A nanobody against the UPF0235 protein ENV95_02345

The starting design was a 126-residue nanobody, set against a strand and a helix of the bacterial UPF0235 protein ENV95_02345. All structures and binding outcomes here were computed, and none came from experiment. Residues are numbered sequentially along each chain, without an antibody scheme.

Target sequence: MKISVKIKPRSRENSIEKIDDFHFLIRVKEPPVLQRANQAMIKILSEYLGLPKSKIRIVSGHKSKNKTVEIE

Starting nanobody: QVQLQESGGGLVMTGGSLRLSCAVSGRTSSLAIAAWFRQAPGKEREFVSGMTWASGSTYSADSVKDRFTISRDKTKNTVYLQMNSLKPEDTAVYYCAADLKYTDGDGSTESVYSYWGQGTQVTVSS

A model of the two together, with the target as the first chain:
């Protein structure tokens, strides 16, 4: 299953909002350095879905605020 | 954006059981978290038990964690609180709470929940 994520780095809080079944808004406190923000996004998505991080993969948009994420 | 309605409260003897229900309506497809809080007369409202909606992970206050169980039915959009081994100290108005945003942090904090029910009275007698 693929979802679209809009990420907001350097946010006041780490949070996730479901816009619809395929679109999510994720705020992370981490800076927009690729590795830090992306890792924080995967962590909160893992907690939200109750899935291990190994089932969550960024498939496009690694350097973009608009990412496509695959959920296995 | 969501409305919550509790039911199932009442009078019960010490040692008894009750199951509270909270019907959720509105934008239920985006529901992220739900919880139960309670307020005894003259006290501040306190956290009882909460859960993440999608994963079903639960967390409870230490005072109730062996006696109370939060659950949900995703098809009925209903949150439950099963209360066992009730004590007079459990006497309170019980509130259902929910939010459409999952925030990484202490889910026992009242301020993370934007939507609240009207409350249902639970009275535990000796």
């Amino acid at each position: 299953m693929k979802i679209s994520v809009k990420i907001k780095p350097r946010s006041r809080e780490n949070s996730i909002e479901k816009i619809d079944d395929f679109h999510f808004l994720i705020r992370v406190k981490e800076p927009p350095v690729l590795q830090r923000a992306n890792q924080a996004m995967i962590k909160i998505l893992s907690e939200y879905l109750g899935l291990p991080k190994s089932k969550i993969r960024i498939v496009s948009g690694h350097k973009s605020k608009n990412k496509t994420v695959e959920i296995e | 954006q969501v409305q919550l309605q509790e039911s199932g409260g009442g009078l019960v003897m010490t040692g008894g059981s009750l199951r509270l229900s909270c019907a959720v309506s509105g934008r239920t497809s985006s529901l992220a978290i739900a919880a139960w809080f309670r307020q005894a007369p003259g006290k501040e409202r306190e956290f009882v038990s909460g859960m993440t909606w999608a994963s079903g992970s639960t967390y409870s206050a230490d005072s109730v964690k062996d006696r109370f169980t939060i659950s949900r039915d995703k098809t009925k959009n209903t949150v439950y609180l099963q209360m066992n081994s009730l004590k007079p100290e459990d006497t309170a108005v019980y509130y259902c709470a929910a939010d459409l945003k999952y925030t990484d942090g202490d889910g026992s904090t009242e301020s993370v929940y934007s939507y609240w029910g009207q409350g249902t009275q639970v009275t535990v007698s000796s």

In CDR3, Y102 made a backbone hydrogen bond with the target's I16, packed against I16, I44, E47 and Y48, and hydrogen-bonded to E47. The binder's K101 formed a salt bridge with the target's E13, while its D104 paired backbones with the target's N14 and bridged to K43. In CDR1, S29 and S30 hydrogen-bonded to the target's K18. Each mutation was made in the binder, on the best design so far, called the parent.

The first mutant was S29L, at the CDR1 serine whose backbone bonded to the target's K18. In silico, it lowered affinity greatly. No reliable pose emerged, so the contacts offered no explanation, though a greasy side chain may have suited this polar edge poorly.

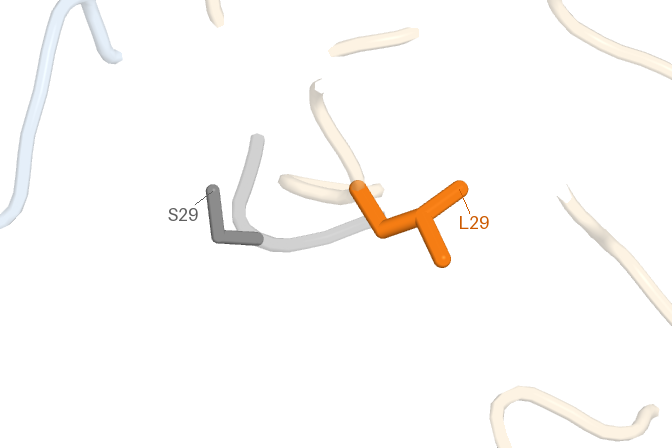
S29L overlaid on the parent's pose, with the old side chain gray, the new one orange, and no target residue (blue in these close-ups) near enough to draw. Throughout, dashed lines are the polar contacts of just the one model drawn; a bond that most other predictions lack is treated as absent in the text.

A54N changed a CDR2 alanine that grazed the target's Y48. The mutant was likely a poorer binder than the parent. It could not be placed with confidence; possibly the polar amide was unwelcome beside the aromatic ring.

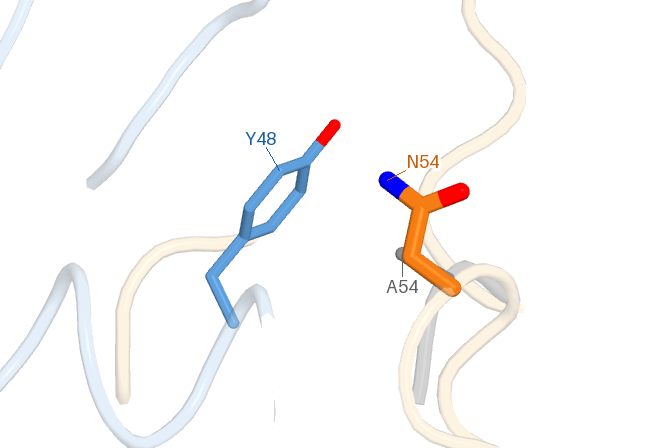
A54N overlaid on the parent's pose, with the target's Y48.

L31Y replaced a CDR1 leucine that also lay in light contact with the target's Y48. The mutation appeared highly detrimental to predicted binding. The model found no dependable pose, and so slight an original contact did not explain the loss.

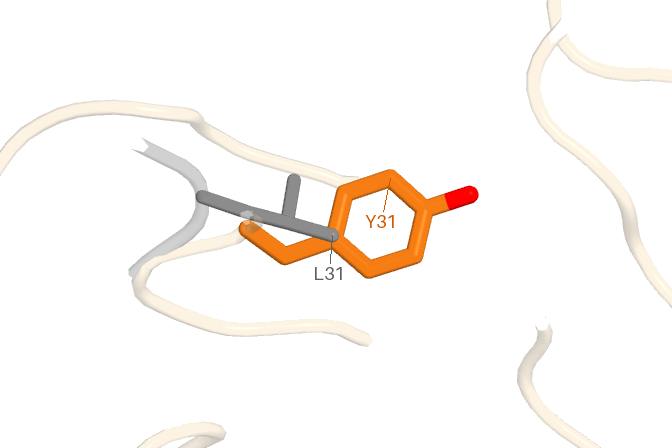
L31Y overlaid on the parent's pose, with no target residue in drawing range.

Y102V altered the CDR3 tyrosine lying against the target's I16, I44, E47 and Y48. It made modelled binding much weaker, and the placement became uncertain. A short, branched valine probably could not cover the surface that the ring had spanned between strand and helix.

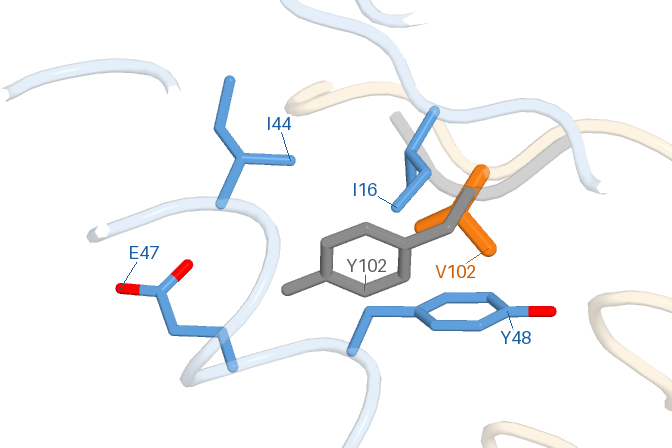
Y102V with the target's I16, I44, E47 and Y48.

I33L exchanged a CDR1 residue with no lasting target contact for its isomer. Against the target, this mutant was predicted to perform far better, and it became the parent. L33 made no steady contact either, but the binder's S55 now paired backbones with the target's Y48 and packed on L49, while Y102 lost its hydrogen bond to the target's E47. Moving the side-chain branch may have helped the loops settle against the end of the helix.

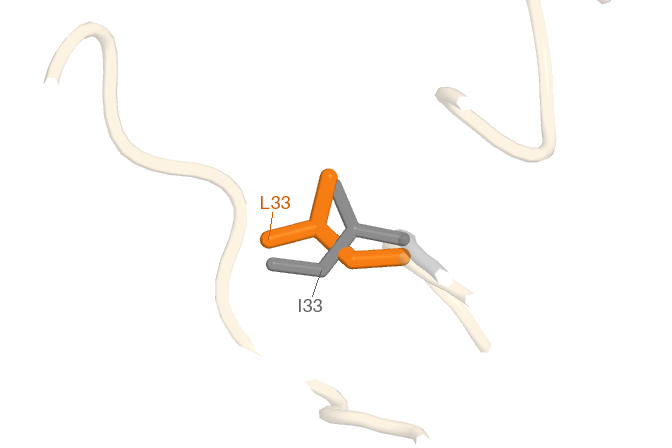
I33L, with no target residue close enough to show.

A54N was then made in this parent, where the alanine packed on the target's Y48. Its computed effect on binding was strongly negative. The pose shifted, N54 only brushed the target's Y48 and L49, and the binder's S55 lost its hold on both. An amide is costly to strip of water, which likely made it a poor match for this hydrophobic patch.

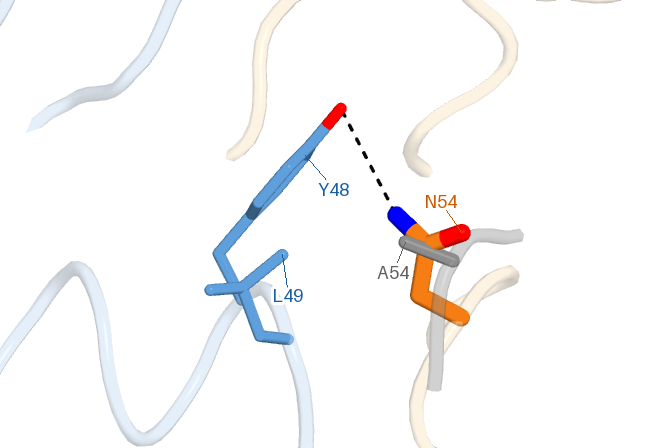
A54N with the target's Y48 and L49.

S30R changed the CDR1 serine that hydrogen-bonded to the backbone of the target's K18. In silico, affinity stayed about the same, and the parent was retained. Arginine made the same bond, although the binder's S55 lost its backbone bond to the target's Y48. The position evidently had room for a longer hydrogen-bond donor.

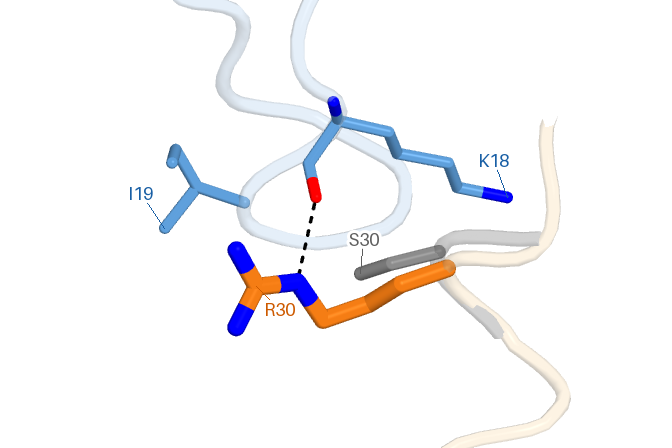
S30R with the target's K18 and I19.

Y102R replaced the tyrosine that still bonded to the target's I16 and packed on I16, I44, E47 and Y48. This was likely a far poorer binder than the parent, and no trustworthy pose was found. Arginine had the length that valine lacked, so the site seemed to need a broad, uncharged ring as well as reach.

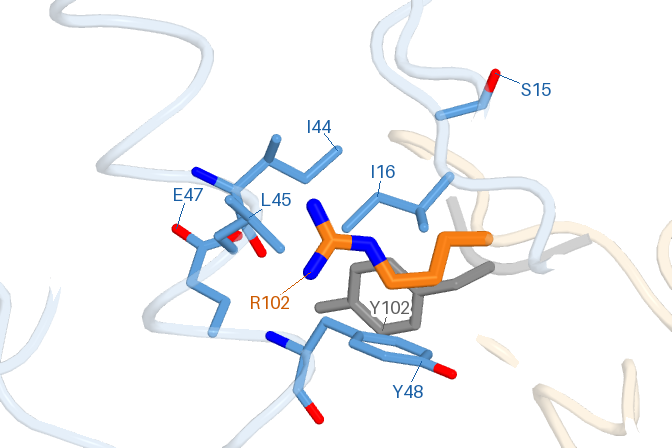
Y102R overlaid on the parent's pose, with the target's S15, I16, I44, L45, E47 and Y48.

A54V returned to the CDR2 alanine resting on the target's Y48. It appeared beneficial to predicted binding and was carried forward, making the parent I33L + A54V. V54 packed on both Y48 and L49 of the target, and the binder's D104 recovered its backbone bond to the target's N14, though S55 gave up its contacts. Valine and asparagine are similar in size, so their opposite results suggested that the patch rewarded nonpolar surface.

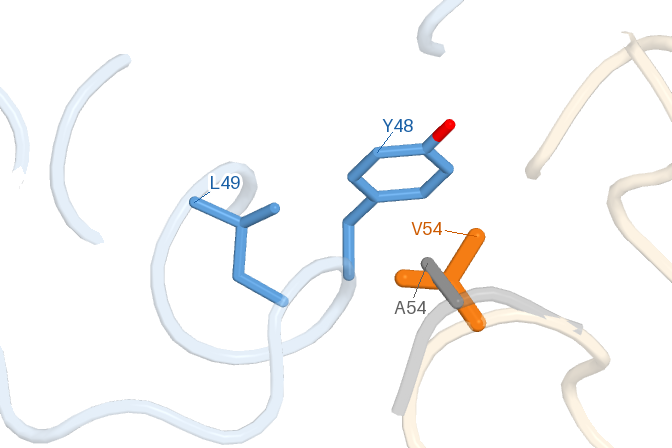
A54V with the target's Y48 and L49.

R27K changed a CDR1 arginine that, in this parent, hydrogen-bonded to the backbone of the target's K18 and I19. It made modelled binding essentially no different and was not adopted. K27 merely grazed I19, and the binder's D104 lost its backbone bond to the target's N14. Lysine's length and positive charge may have been enough without arginine's bonds.

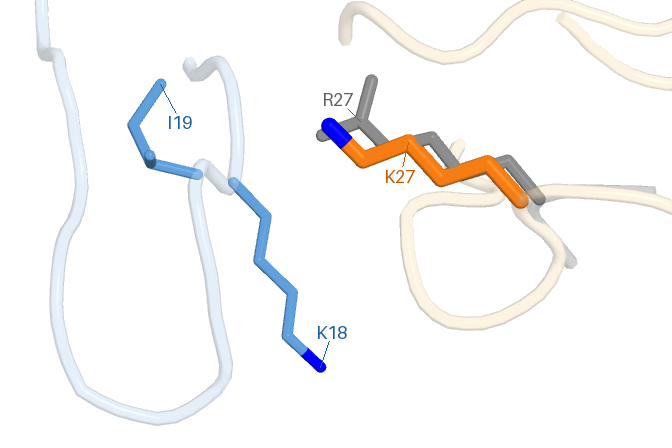
R27K with the target's K18 and I19.

L100I altered a CDR3 leucine that lightly touched the target's I16. This mutant was predicted to perform worse than the parent. I100 skimmed the target's I16, E17 and K18; the binder's R27 gained a salt bridge to E17, but its K101 stopped packing on that residue. Branching nearer the backbone may have disturbed the loop, at a cost the new bridge did not repay.

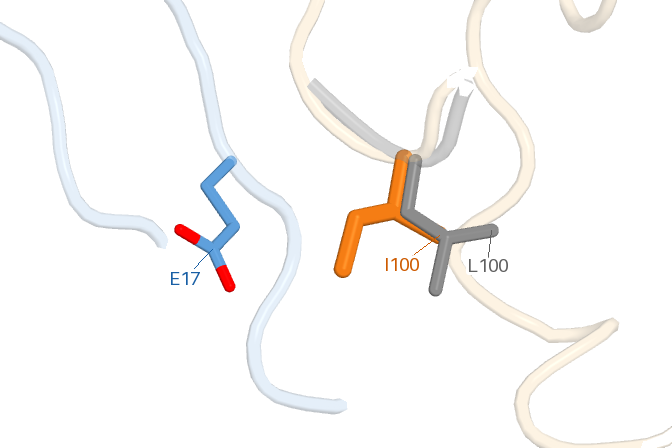
L100I with the target's E17.

S29Q revisited the serine whose backbone bonded to the target's K18. The computed effect on binding was neutral, and the parent stood. Q29 preserved the bond, as a main-chain contact can. Its contrast with leucine hinted that polarity mattered more than size, although the two were tested in different parents.

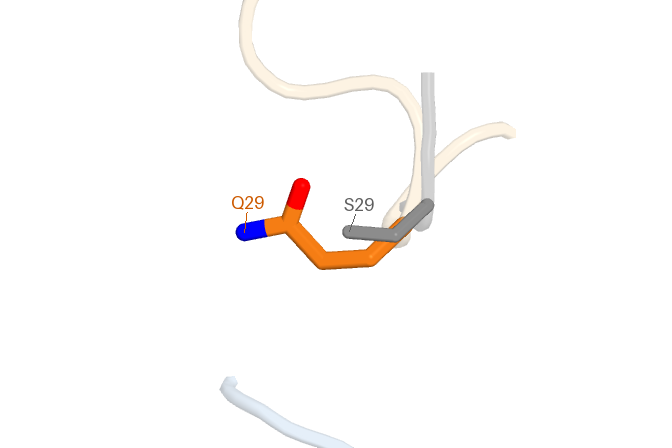
S29Q, with no target residue near enough to draw.

R27T replaced the arginine bonded to the backbone of the target's K18 and I19. In silico, it lowered affinity sharply. T27 had no steady contact, and the binder's S29 and S30 both let go of the target's K18, even as Y102 regained its bond to the target's E47. Position 27 seemed to secure this whole stretch of CDR1.

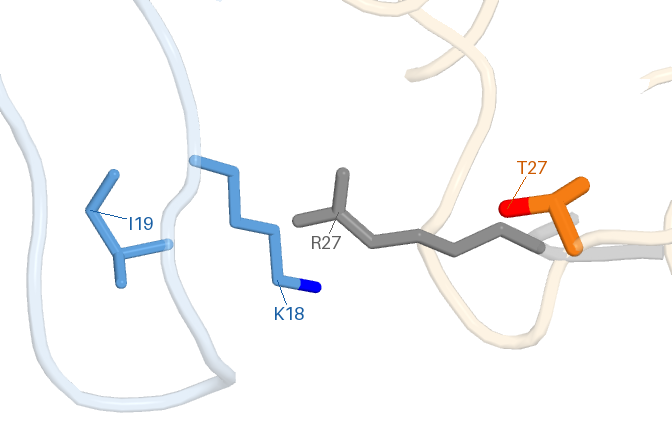
R27T with the target's K18 and I19.

R27S changed that same backbone-binding arginine to serine. It was likely a much poorer binder than the parent. The contacts changed just as with threonine, so branching was probably not the trouble. Since lysine had been tolerated, the position appeared to need length, positive charge or both.

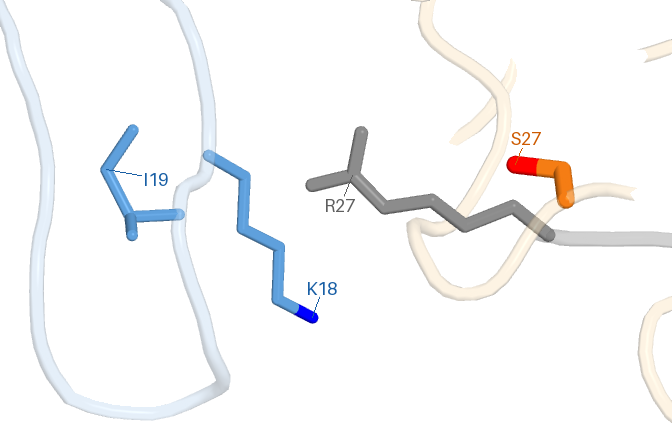
R27S with the target's K18 and I19.

T109S removed a methyl group from a CDR3 residue that had no persistent target contact. It appeared beneficial to predicted binding and joined the parent. S109 also stayed off the target, and the contacts did not account for the gain.

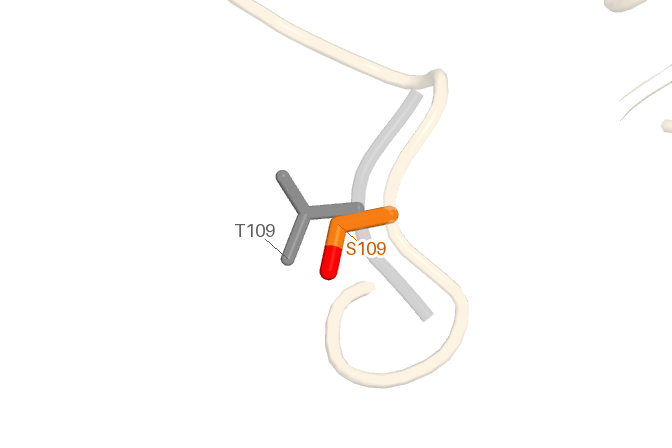
T109S, with no target residue within drawing distance.

S30D changed the serine hydrogen-bonded to the backbone of the target's K18. It made modelled binding weaker and was dropped. D30 only brushed K18, and the binder's R27 lost its own bond there. Serine and arginine can both donate a hydrogen bond to a backbone carbonyl, whereas a charged aspartate cannot, which probably explained the difference.

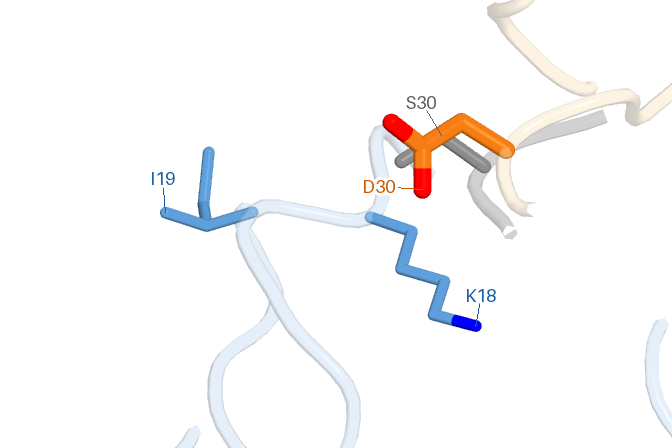
S30D with the target's K18 and I19.

The best design overall was I33L + A54V + T109S, predicted to bind far better than the start, with a confidently modelled interface.

Final nanobody: QVQLQESGGGLVMTGGSLRLSCAVSGRTSSLALAAWFRQAPGKEREFVSGMTWVSGSTYSADSVKDRFTISRDKTKNTVYLQMNSLKPEDTAVYYCAADLKYTDGDGSSESVYSYWGQGTQVTVSS

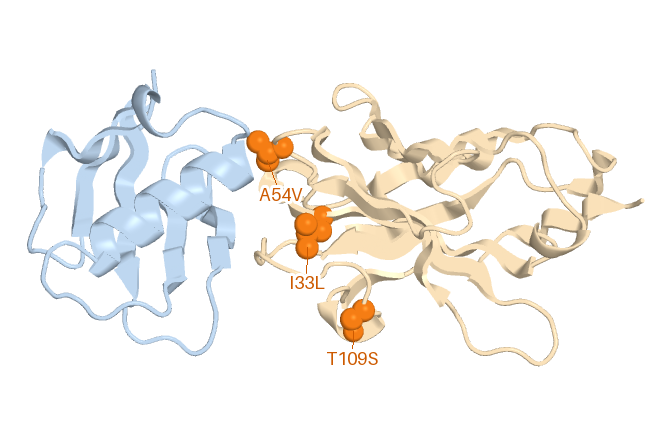
The final complex, with the target pale blue, the binder pale orange and the side chains that differ from the start as orange spheres.

The predictions favored a binder that covered the target's hydrophobic surface and hydrogen-bonded along its strand. They favored tyrosine over valine or arginine at binder position 102, against the target's I16, I44, E47 and Y48, and a compact nonpolar valine over asparagine at 54, against Y48 and L49. Near the target's K18 and I19, they favored a long basic side chain at 27, a polar one at 29 and a hydrogen-bond donor at 30. The binder's K101 and D104 held the target's E13 and N14, though neither was varied. Leucine was preferred at binder positions 31, 33 and 100, and serine at 109, despite little or no direct contact. Other choices the predictions disfavored were serine or threonine at 27, leucine at 29, aspartate at 30, tyrosine at 31 and isoleucine at 100.